# Minibinder variants against chloramphenicol acetyltransferase

The target is chloramphenicol acetyltransferase from Bacteroidota.

Target sequence: MKIIDLENWNRKEHFEFFSKMESPYFGFTTEVDCTKAYNHAKENGDSFFATYLHRSMIAVNTVDELKLRIIDGEVILYDTIHAGSTIGRADGTFGFAFIPFSPDFRVFNATMQKEIEAVQQSSGLRLNNGDLGKDLIRHTTIPWNSFSALLHPTSFNNSESVPKITFGKFSIRDGKKYLPVSVEAHHGLADGLHLARYLEEFQKQLDGELL

Starting binder sequence: MSPIEELEKLLNWFQPDYADLVDEVRRALGDPEAFDRAFAEVRRELEDDEDAQRIVERIYEELKRQQ

Structure prediction before any mutation:
């Protein structure tokens, strides 16, 4: 990881301006074409969820502004961002899973499947050391709706800087599958351009250019 | 692999948050009306995938026979 030299950072004033807000997070909700990723996962016998989560995390790790975190008043650029996700249980509660990122899908998926199982056999929030770190994206899935807009709970703790990504239920239009995705980030660390770059790269990954 | 385990794997292939729905189906075994209500929800969640629908209907018939 690397500490950002705030005095020479071209976003210093943006960081200071937005960090003073009580709710410095911003984001948007859109859709991505997941048709090819869905078909590839199905042909390979791979989990569709694991497939698109992995490709999203590849995209996250290509956008430096999504790898910035505020730690004790400093801005830290992490080398690698990992996946945190809520996982539902039979009793209607959820727990947290933590999946270390790997560019190797098989390694990522194996860890994810173990984490899902562990959450489902646990109770409470199931926080672990990975979930307490800052080098992750917090994910949620909403498998019941093909949402077009989403609002997250607002934190008044201005030291919070972990981005949030939420996926919905895909819908079919004109023979293509569209997956809703909501992305939120701390506006002191990222702008709309950086979220757009993530979405562009995510779409590229979903179209099967890796693996 | 039991039909309930197969259903769970099928749903989790799409999203990880279906454990509650699978448990609802499991708890409804032996109550035909509750079973049909729970399974109608399964069908709705997978209505946009024809291959999944075929698997769901096979699982439904298997569970129905076992009751």
């Amino acid at each position: 990881m690397k500490i950002i030299d705030l005095e020479n950072w071209n976003r210093k004033e943006h960081f200071e301006f937005f960090s003073k807000m009580e709710s410095p997070y911003f984001g948007f909700t859109t859709e991505v074409d997941c048709t090819k990723a869905y078909n590839h996962a199905k042909e390979n016998g791979d989990s569709f969820f694991a497939t698109y989560l992995h490709r999203s995390m590849i995209a996250v790790n290509t956008v430096d502004e999504l790898k910035l975190r505020i730690i004790d008043g400093e801005v830290i650029l992490y080398d690698t961002i990992h996946a945190g996700s809520t996982i539902g249980r039979a009793d209607g509660t959820f727990g947290f899973a933590f999946i270390p990122f790997s560019p190797d899908f098989r390694v990522f998926n194996a860890t994810m499947q173990k984490e899902i199982e562990a959450v489902q056999q646990s109770s409470g929030l199931r926080l672990n050391n990975g979930d307490l770190g800052k080098d992750l994206i917090r994910h949620t899935t909403i498998p019941w709706n093909s949402f077009s807009a989403l609002l997250h709970p607002t934190s008044f703790n201005n030291s919070e800087s972990v981005p949030k990504i939420t996926f919905g239920k895909f819908s079919i239009r004109d023979g293509k599958k569209y997956l809703p995705v909501s992305v939120e980030a701390h506006h002191g660390l990222a702008d709309g351009l950086h979220l757009a770059r993530y979405l562009e790269e995510f779409q590229k990954q979903l179209d099967g250019e890796l693996l | 692999m039991s039909p309930i385990e197969e259903l769970e794997k099928l749903l989790n292939w799409f999203q990880p948050d279906y454990a509650d729905l699978v448990d609802e189906v499991r708890r409804a075994l032996g109550d035909p009306e509750a079973f049909d209500r729970a399974f109608a929800e399964v069908r709705r969640e997978l209505e946009d995938d024809e291959d999944a629908q075929r698997i769901v209907e096979r699982i439904y018939e298997e569970l129905k026979r076992q009751q």

All structures and binding effects described here are computational predictions, and none comes from an experiment.

## Helix 1, the start of helix 2 and the loop after helix 3

The first candidate puts N12Y into helix 1 of the starting binder, and the modelled interaction gets weaker. A small polar amide becomes a bulky aromatic ring, but neither version can be placed reliably on the target, so contacts cannot explain the loss. The starting sequence remains the template, the best design so far and the one that receives the next mutation.

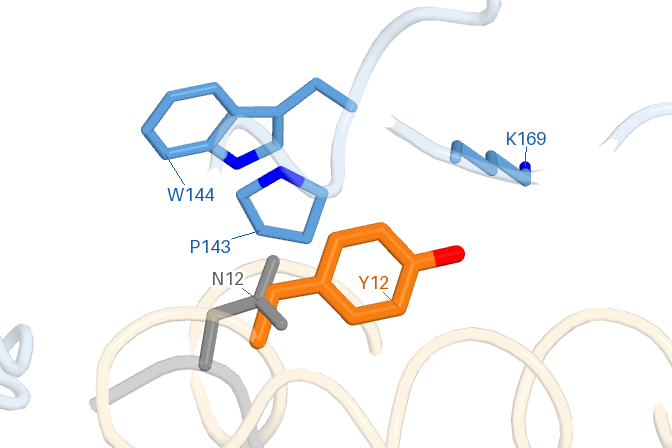
N12Y near target Pro143, Trp144 and Lys169, with the old binder laid onto the new pose, the old side chain gray, the new one orange and target residues blue. Each close-up shows one of several predicted models, with close polar atoms joined by dashes; some don't hold up in repeat predictions, and the text doesn't count them.

W13F, at the next position in helix 1, has a roughly neutral predicted effect. Phenylalanine stays aromatic but is smaller than tryptophan and lacks its hydrogen-bonding ring NH. The binding geometry is uncertain before and after, and the mutation is not kept.

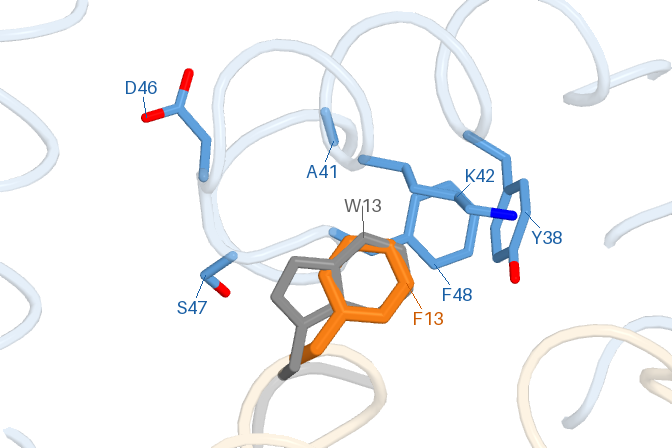
W13F among target Tyr38, Ala41, Lys42, Asp46, Ser47 and Phe48.

With D49I, in the binder loop between helices 3 and 4, the predicted effect is negative. A branched hydrocarbon replaces a carboxylate, removing both charge and side-chain hydrogen bonding. Without a dependable pose for either design, the loss cannot be traced to a target partner.

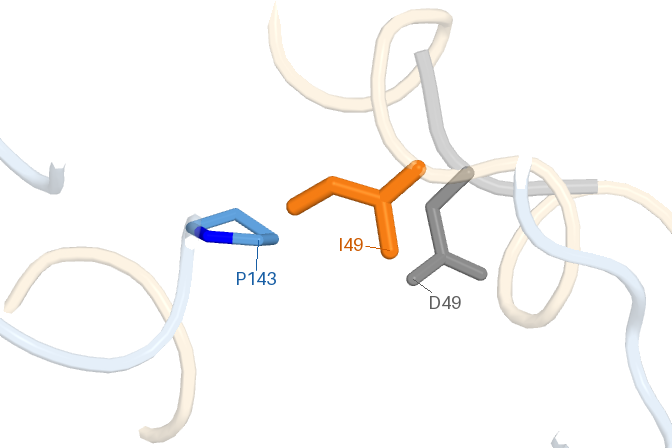
D49I near target Pro143, with the old binder laid onto the new pose.

The next candidate carries P16I at the start of binder helix 2, and the modelled interaction weakens. Proline restricts the backbone and often suits the first turn of a helix, so isoleucine may disturb the local shape. This is an inference from chemistry alone, since both placements are uncertain.

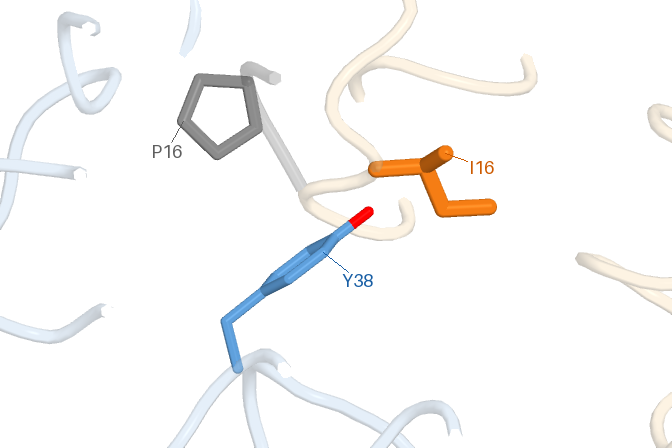
P16I near target Tyr38, with the old binder superimposed on the new pose.

Back in helix 1, W13Y has a negative predicted effect. Tyrosine differs from the tolerated phenylalanine only by a hydroxyl, which may be awkward to accommodate here, though no trustworthy pose is available to test that idea. The template is still the starting sequence.

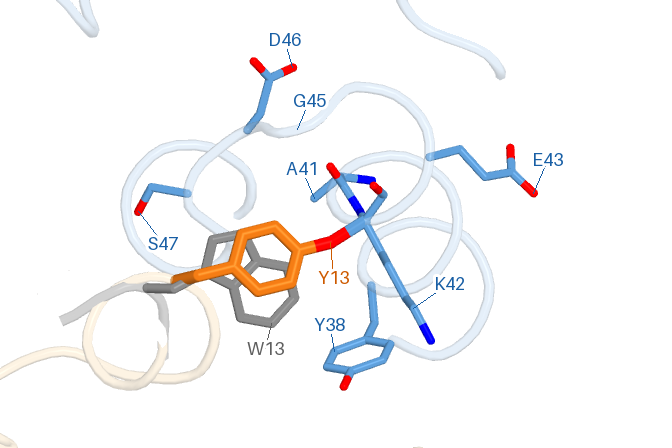
W13Y with target residues including Tyr38, Ala41, Lys42, Asp46 and Ser47.

E8R reverses a charge on helix 1, and the modelled interaction gets stronger. The binder now takes a defined position on the target, yet its Arg8 makes no persistent contact there, so no direct bond explains the gain. One possibility is that a positive side chain is more compatible than a negative one with the surface around target Glu117. This candidate becomes the template.

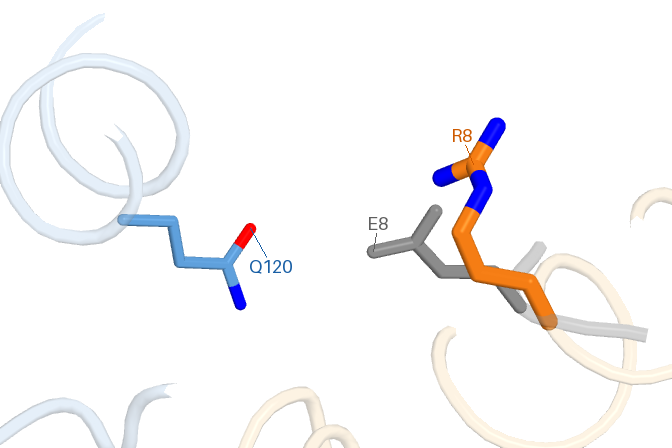
E8R shown with target Gln120.

## Helix 2 and the acidic loop

Y18W enlarges an aromatic residue in binder helix 2, and the predicted effect is negative. Binder Tyr18 hydrogen-bonds to the backbone of target Pro143 and rests against both Pro143 and Trp144. Tryptophan keeps only the packing on Pro143.

Nearby packing also disappears, between binder Phe14, Gln15 and Asp17 and target Phe170, Phe49 and Gly88, respectively. A new salt bridge from binder Asp49 to target Lys42 does not make up the difference. The larger ring probably fits this target loop less well and unsettles its neighbours, and the template keeps Tyr18.

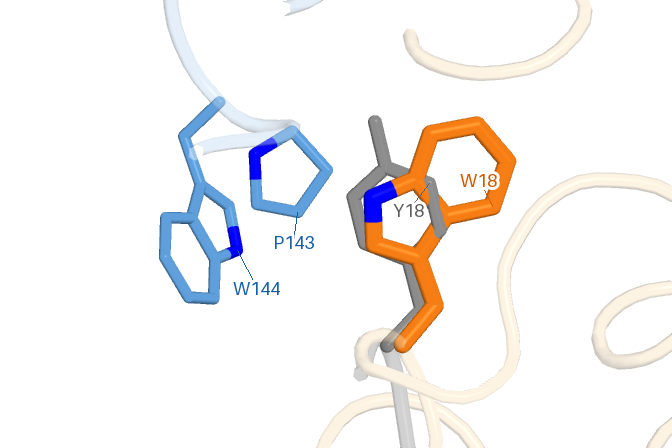
Y18W beside target Pro143 and Trp144.

When the binder loop receives D49M, the modelled interaction gets much weaker. In the template, Asp49 hydrogen-bonds to target Tyr38, whereas with methionine the whole binder loses its reliable placement. Isoleucine and methionine differ in shape, but both are hydrophobic and both are unfavorable here, which suggests that the site depends on the polar carboxylate.

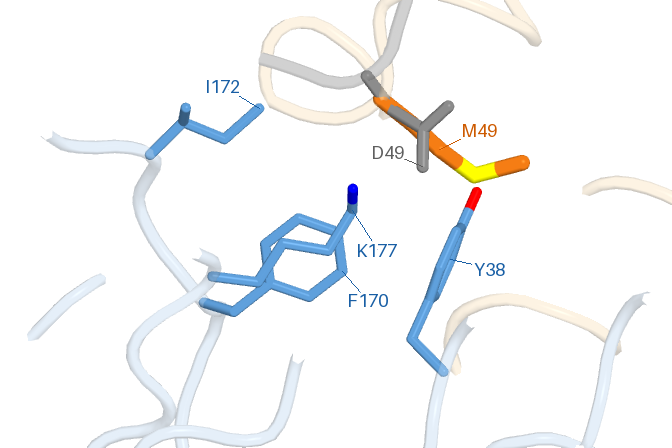
D49M with target Tyr38, Phe170, Ile172 and Lys177, the variant laid onto the earlier design's pose.

D23G removes a side chain from helix 2, and the predicted effect is strongly positive. Binder Asp23 lies against target Ala90, which glycine only grazes. The new contacts appear on helix 1, where binder Arg8 and Lys9 form salt bridges with target Glu117, and Arg8 also hydrogen-bonds to target Gln120. In exchange, binder Phe14 and Asp17 stop packing against target Phe170 and Gly88, and binder Arg44 loses a backbone hydrogen bond to target Lys169.

Glycine usually costs helix stability, so the gain suggests that aspartate is an obstacle here. Removing its bulk or charge may let the binder settle with helix 1 better engaged. D23G joins E8R in the template.

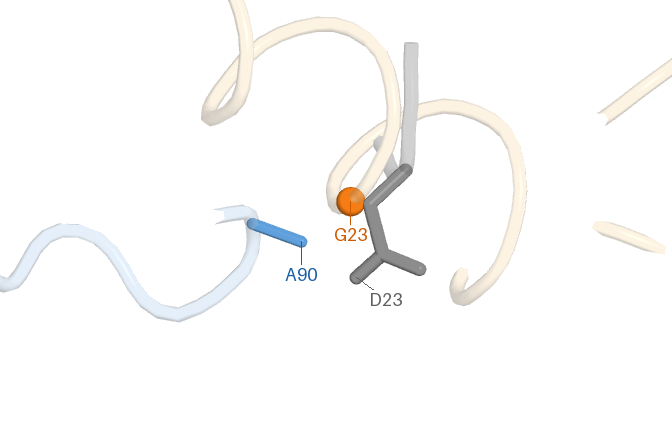
D23G next to target Ala90.

One turn earlier in the same helix, D20Y makes the modelled interaction stronger. Binder Asp20 only brushes target Arg89, Ala90, Gly92 and Trp144. Tyrosine packs against Trp144 and hydrogen-bonds to it, while its main chain forms a hydrogen bond with that of Arg89.

Elsewhere, binder Gln15 gains a hydrogen bond to target Tyr52. Binder Tyr18 moves off target Trp144, and binder Pro16 and Arg27 lose their hydrogen bonds to target Gln120 and Ala90. An uncharged side chain able to cover the target's indole ring plausibly suits this spot better than a carboxylate, which prefers water. D20Y is carried forward.

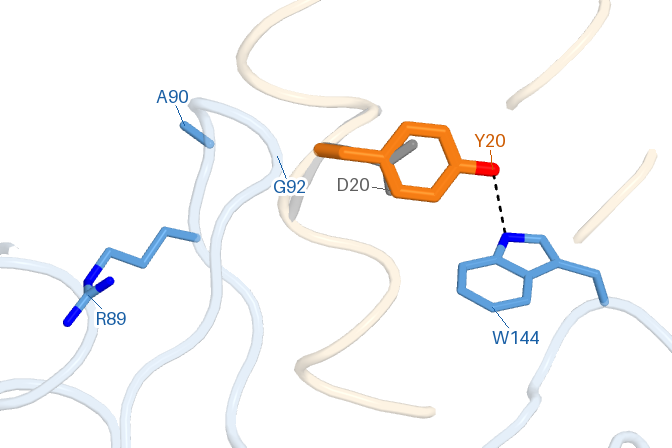
D20Y among target Arg89, Ala90, Gly92 and Trp144.

## The aromatic end of helix 1

Applied to this template, W13F weakens the modelled interaction. Binder Trp13 nestles among target Tyr38, Ala41, Lys42, Asp46, Ser47 and Phe48, and donates a hydrogen bond to the backbone of Asp46. Phenylalanine preserves most of that packing and the main-chain hydrogen bonds with target Phe48 and Phe49, but loses the Tyr38 contact and the bond to Asp46. The salt bridge from binder Lys9 to target Glu117 also goes, although binder Pro16 regains its backbone bond to target Gln120.

The reach of the indole and its NH both appear useful. The same mutation may be neutral in the starting sequence because that design has no settled interface to disrupt. The template keeps Trp13.

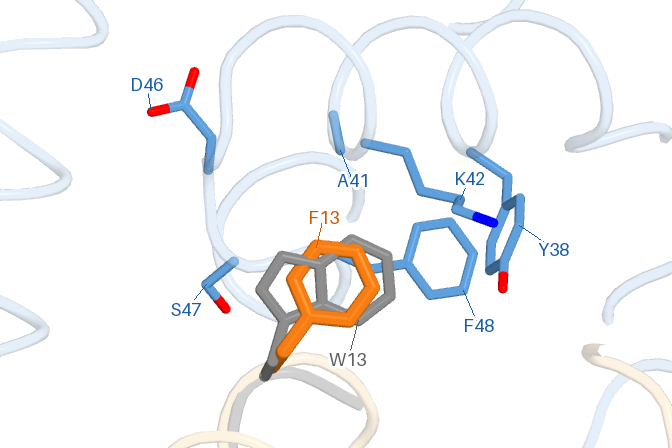
W13F with target Tyr38, Ala41, Lys42, Asp46, Ser47 and Phe48.

## Charged positions on helices 3 and 4

E45Q, in binder helix 3, leaves the modelled interaction about the same. The salt bridge from binder Glu45 to target Lys169 becomes a hydrogen bond from glutamine, and the positive charge of binder Arg44 now sits close to that lysine. A neutral polar partner seems sufficient here, but it offers no advantage, so Glu45 stays.

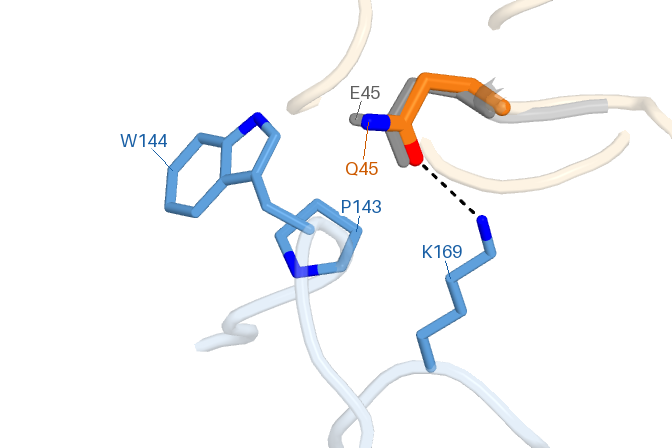
E45Q with target Pro143, Trp144 and Lys169.

For R54K in helix 4, the predicted effect is essentially neutral. Both side chains are positive, and neither holds a lasting contact with the target. Binder Asp51 stops packing against target Lys42 at no evident cost, and the template is unchanged.

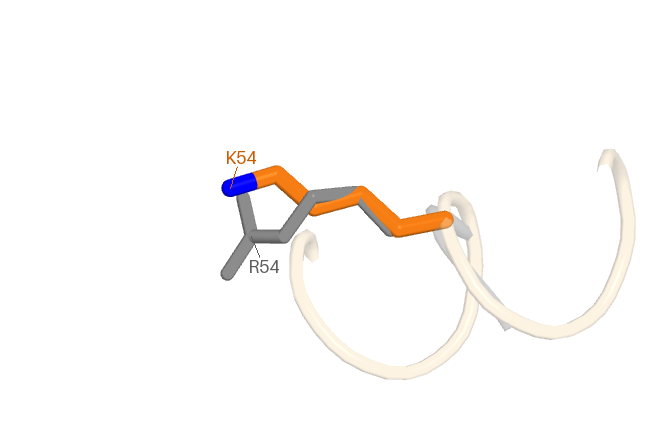
R54K, with no target residue close enough to be drawn.

## Along helix 2

P16I, now made in a template with a defined pose, has a strongly negative predicted effect. Binder Pro16 sits against a hydrophobic patch formed by target Phe49, Ile87 and Ile116, but the isoleucine candidate cannot be placed with confidence. As this mutation is also unfavorable in the starting sequence, hydrophobicity alone appears insufficient. Proline probably supplies both a compact fit and the backbone shape that starts helix 2, and it is retained.

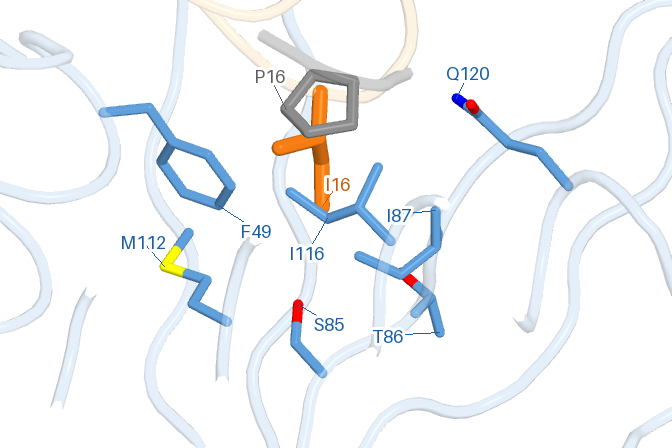
P16I with target residues including Phe49, Ile87, Ile116 and Gln120.

With Y20V, the modelled interaction holds about level. Valine keeps the main-chain bond with target Arg89 and the packing against Trp144, adds contact with target Gly92, and gives up the hydrogen bond to Trp144. Binder Tyr18 returns to that tryptophan, and binder Pro16 and Arg27 recover their hydrogen bonds to target Gln120 and Ala90.

The tie suggests that tyrosine's advantage over aspartate comes from nonpolar packing or loss of charge, with no strict need for a ring or hydroxyl. Tyr20 remains in the template.

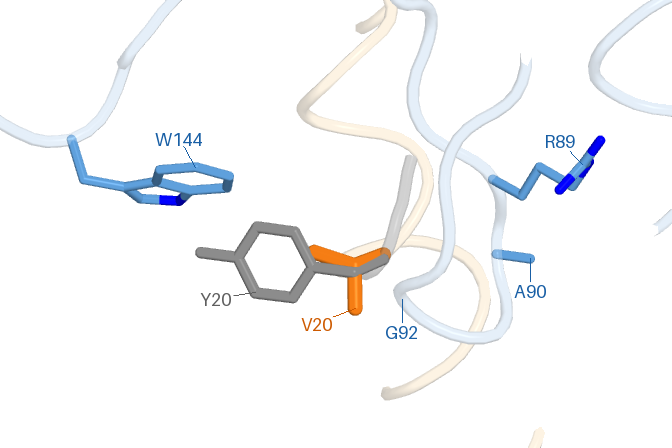
Y20V among target Arg89, Ala90, Gly92 and Trp144.

R27D reverses a charge farther along helix 2, with little predicted effect either way. Binder Arg27 makes only glancing contact with target Ala90, and aspartate has no consistent partner. The position seems to lie at the margin of the interface, and the mutation is not adopted.

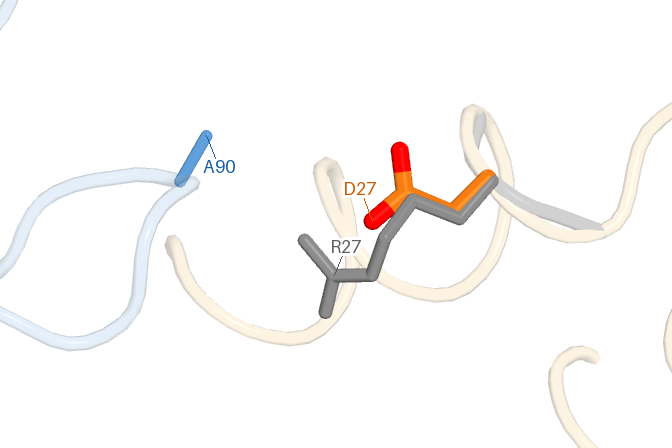
R27D shown with target Ala90.

## The loop between helices 3 and 4

The candidate with D48I gives a weaker modelled interaction. Binder Asp48 rests against target Ile172, whereas isoleucine contacts target Phe170 instead. That exchange does not explain the loss by itself. Aspartate may support the loop's shape or suit a partly exposed position better than a branched hydrophobic residue, and the template keeps it.

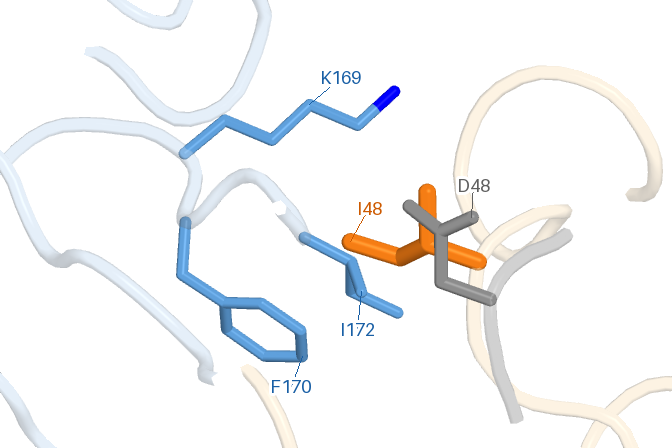
D48I near target Lys169, Phe170 and Ile172.

## The whole interface

The best design of the series carries E8R, D20Y and D23G. Its interface is predicted with confidence, and its modelled interaction is much stronger than that of the starting binder.

Final binder sequence: MSPIEELRKLLNWFQPDYAYLVGEVRRALGDPEAFDRAFAEVRRELEDDEDAQRIVERIYEELKRQQ

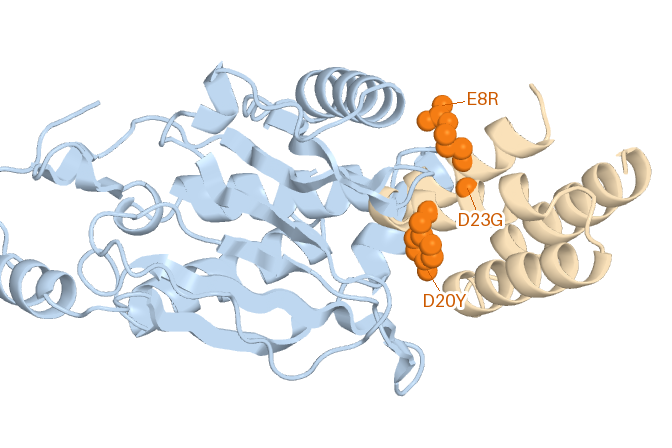
The final complex, with the target pale blue, the binder pale orange and the side chains that differ from the start as orange spheres.

The predictions favor an interface centred on the end of binder helix 1 and the start of helix 2. They prefer tryptophan at position 13, reaching target Tyr38 and the Asp46 backbone, and proline at 16, against target Phe49, Ile87 and Ile116. Tyrosine suits position 18, where it bonds to the backbone of target Pro143. At 20, either tyrosine or valine provides an uncharged surface for target Trp144.

Around this centre, the models favor arginine at binder position 8, which joins Lys9 in pairing with target Glu117, and glycine over aspartate at 23, facing target Ala90. They also favor keeping binder Asp48 and Asp49, the latter engaging target Tyr38 and Lys42 in the final model. Binder positions 27, 45 and 54 tolerate the substitutions tried.

The predictions argue against aspartate at binder positions 20 and 23, glutamate at 8, hydrophobic replacements at 48 and 49, and, with less structural support, tyrosine at 12. They also discourage treating similar side chains as interchangeable at 13, 16 and 18, where the particular shape and hydrogen bonding of a residue seem to matter more than its being aromatic or hydrophobic.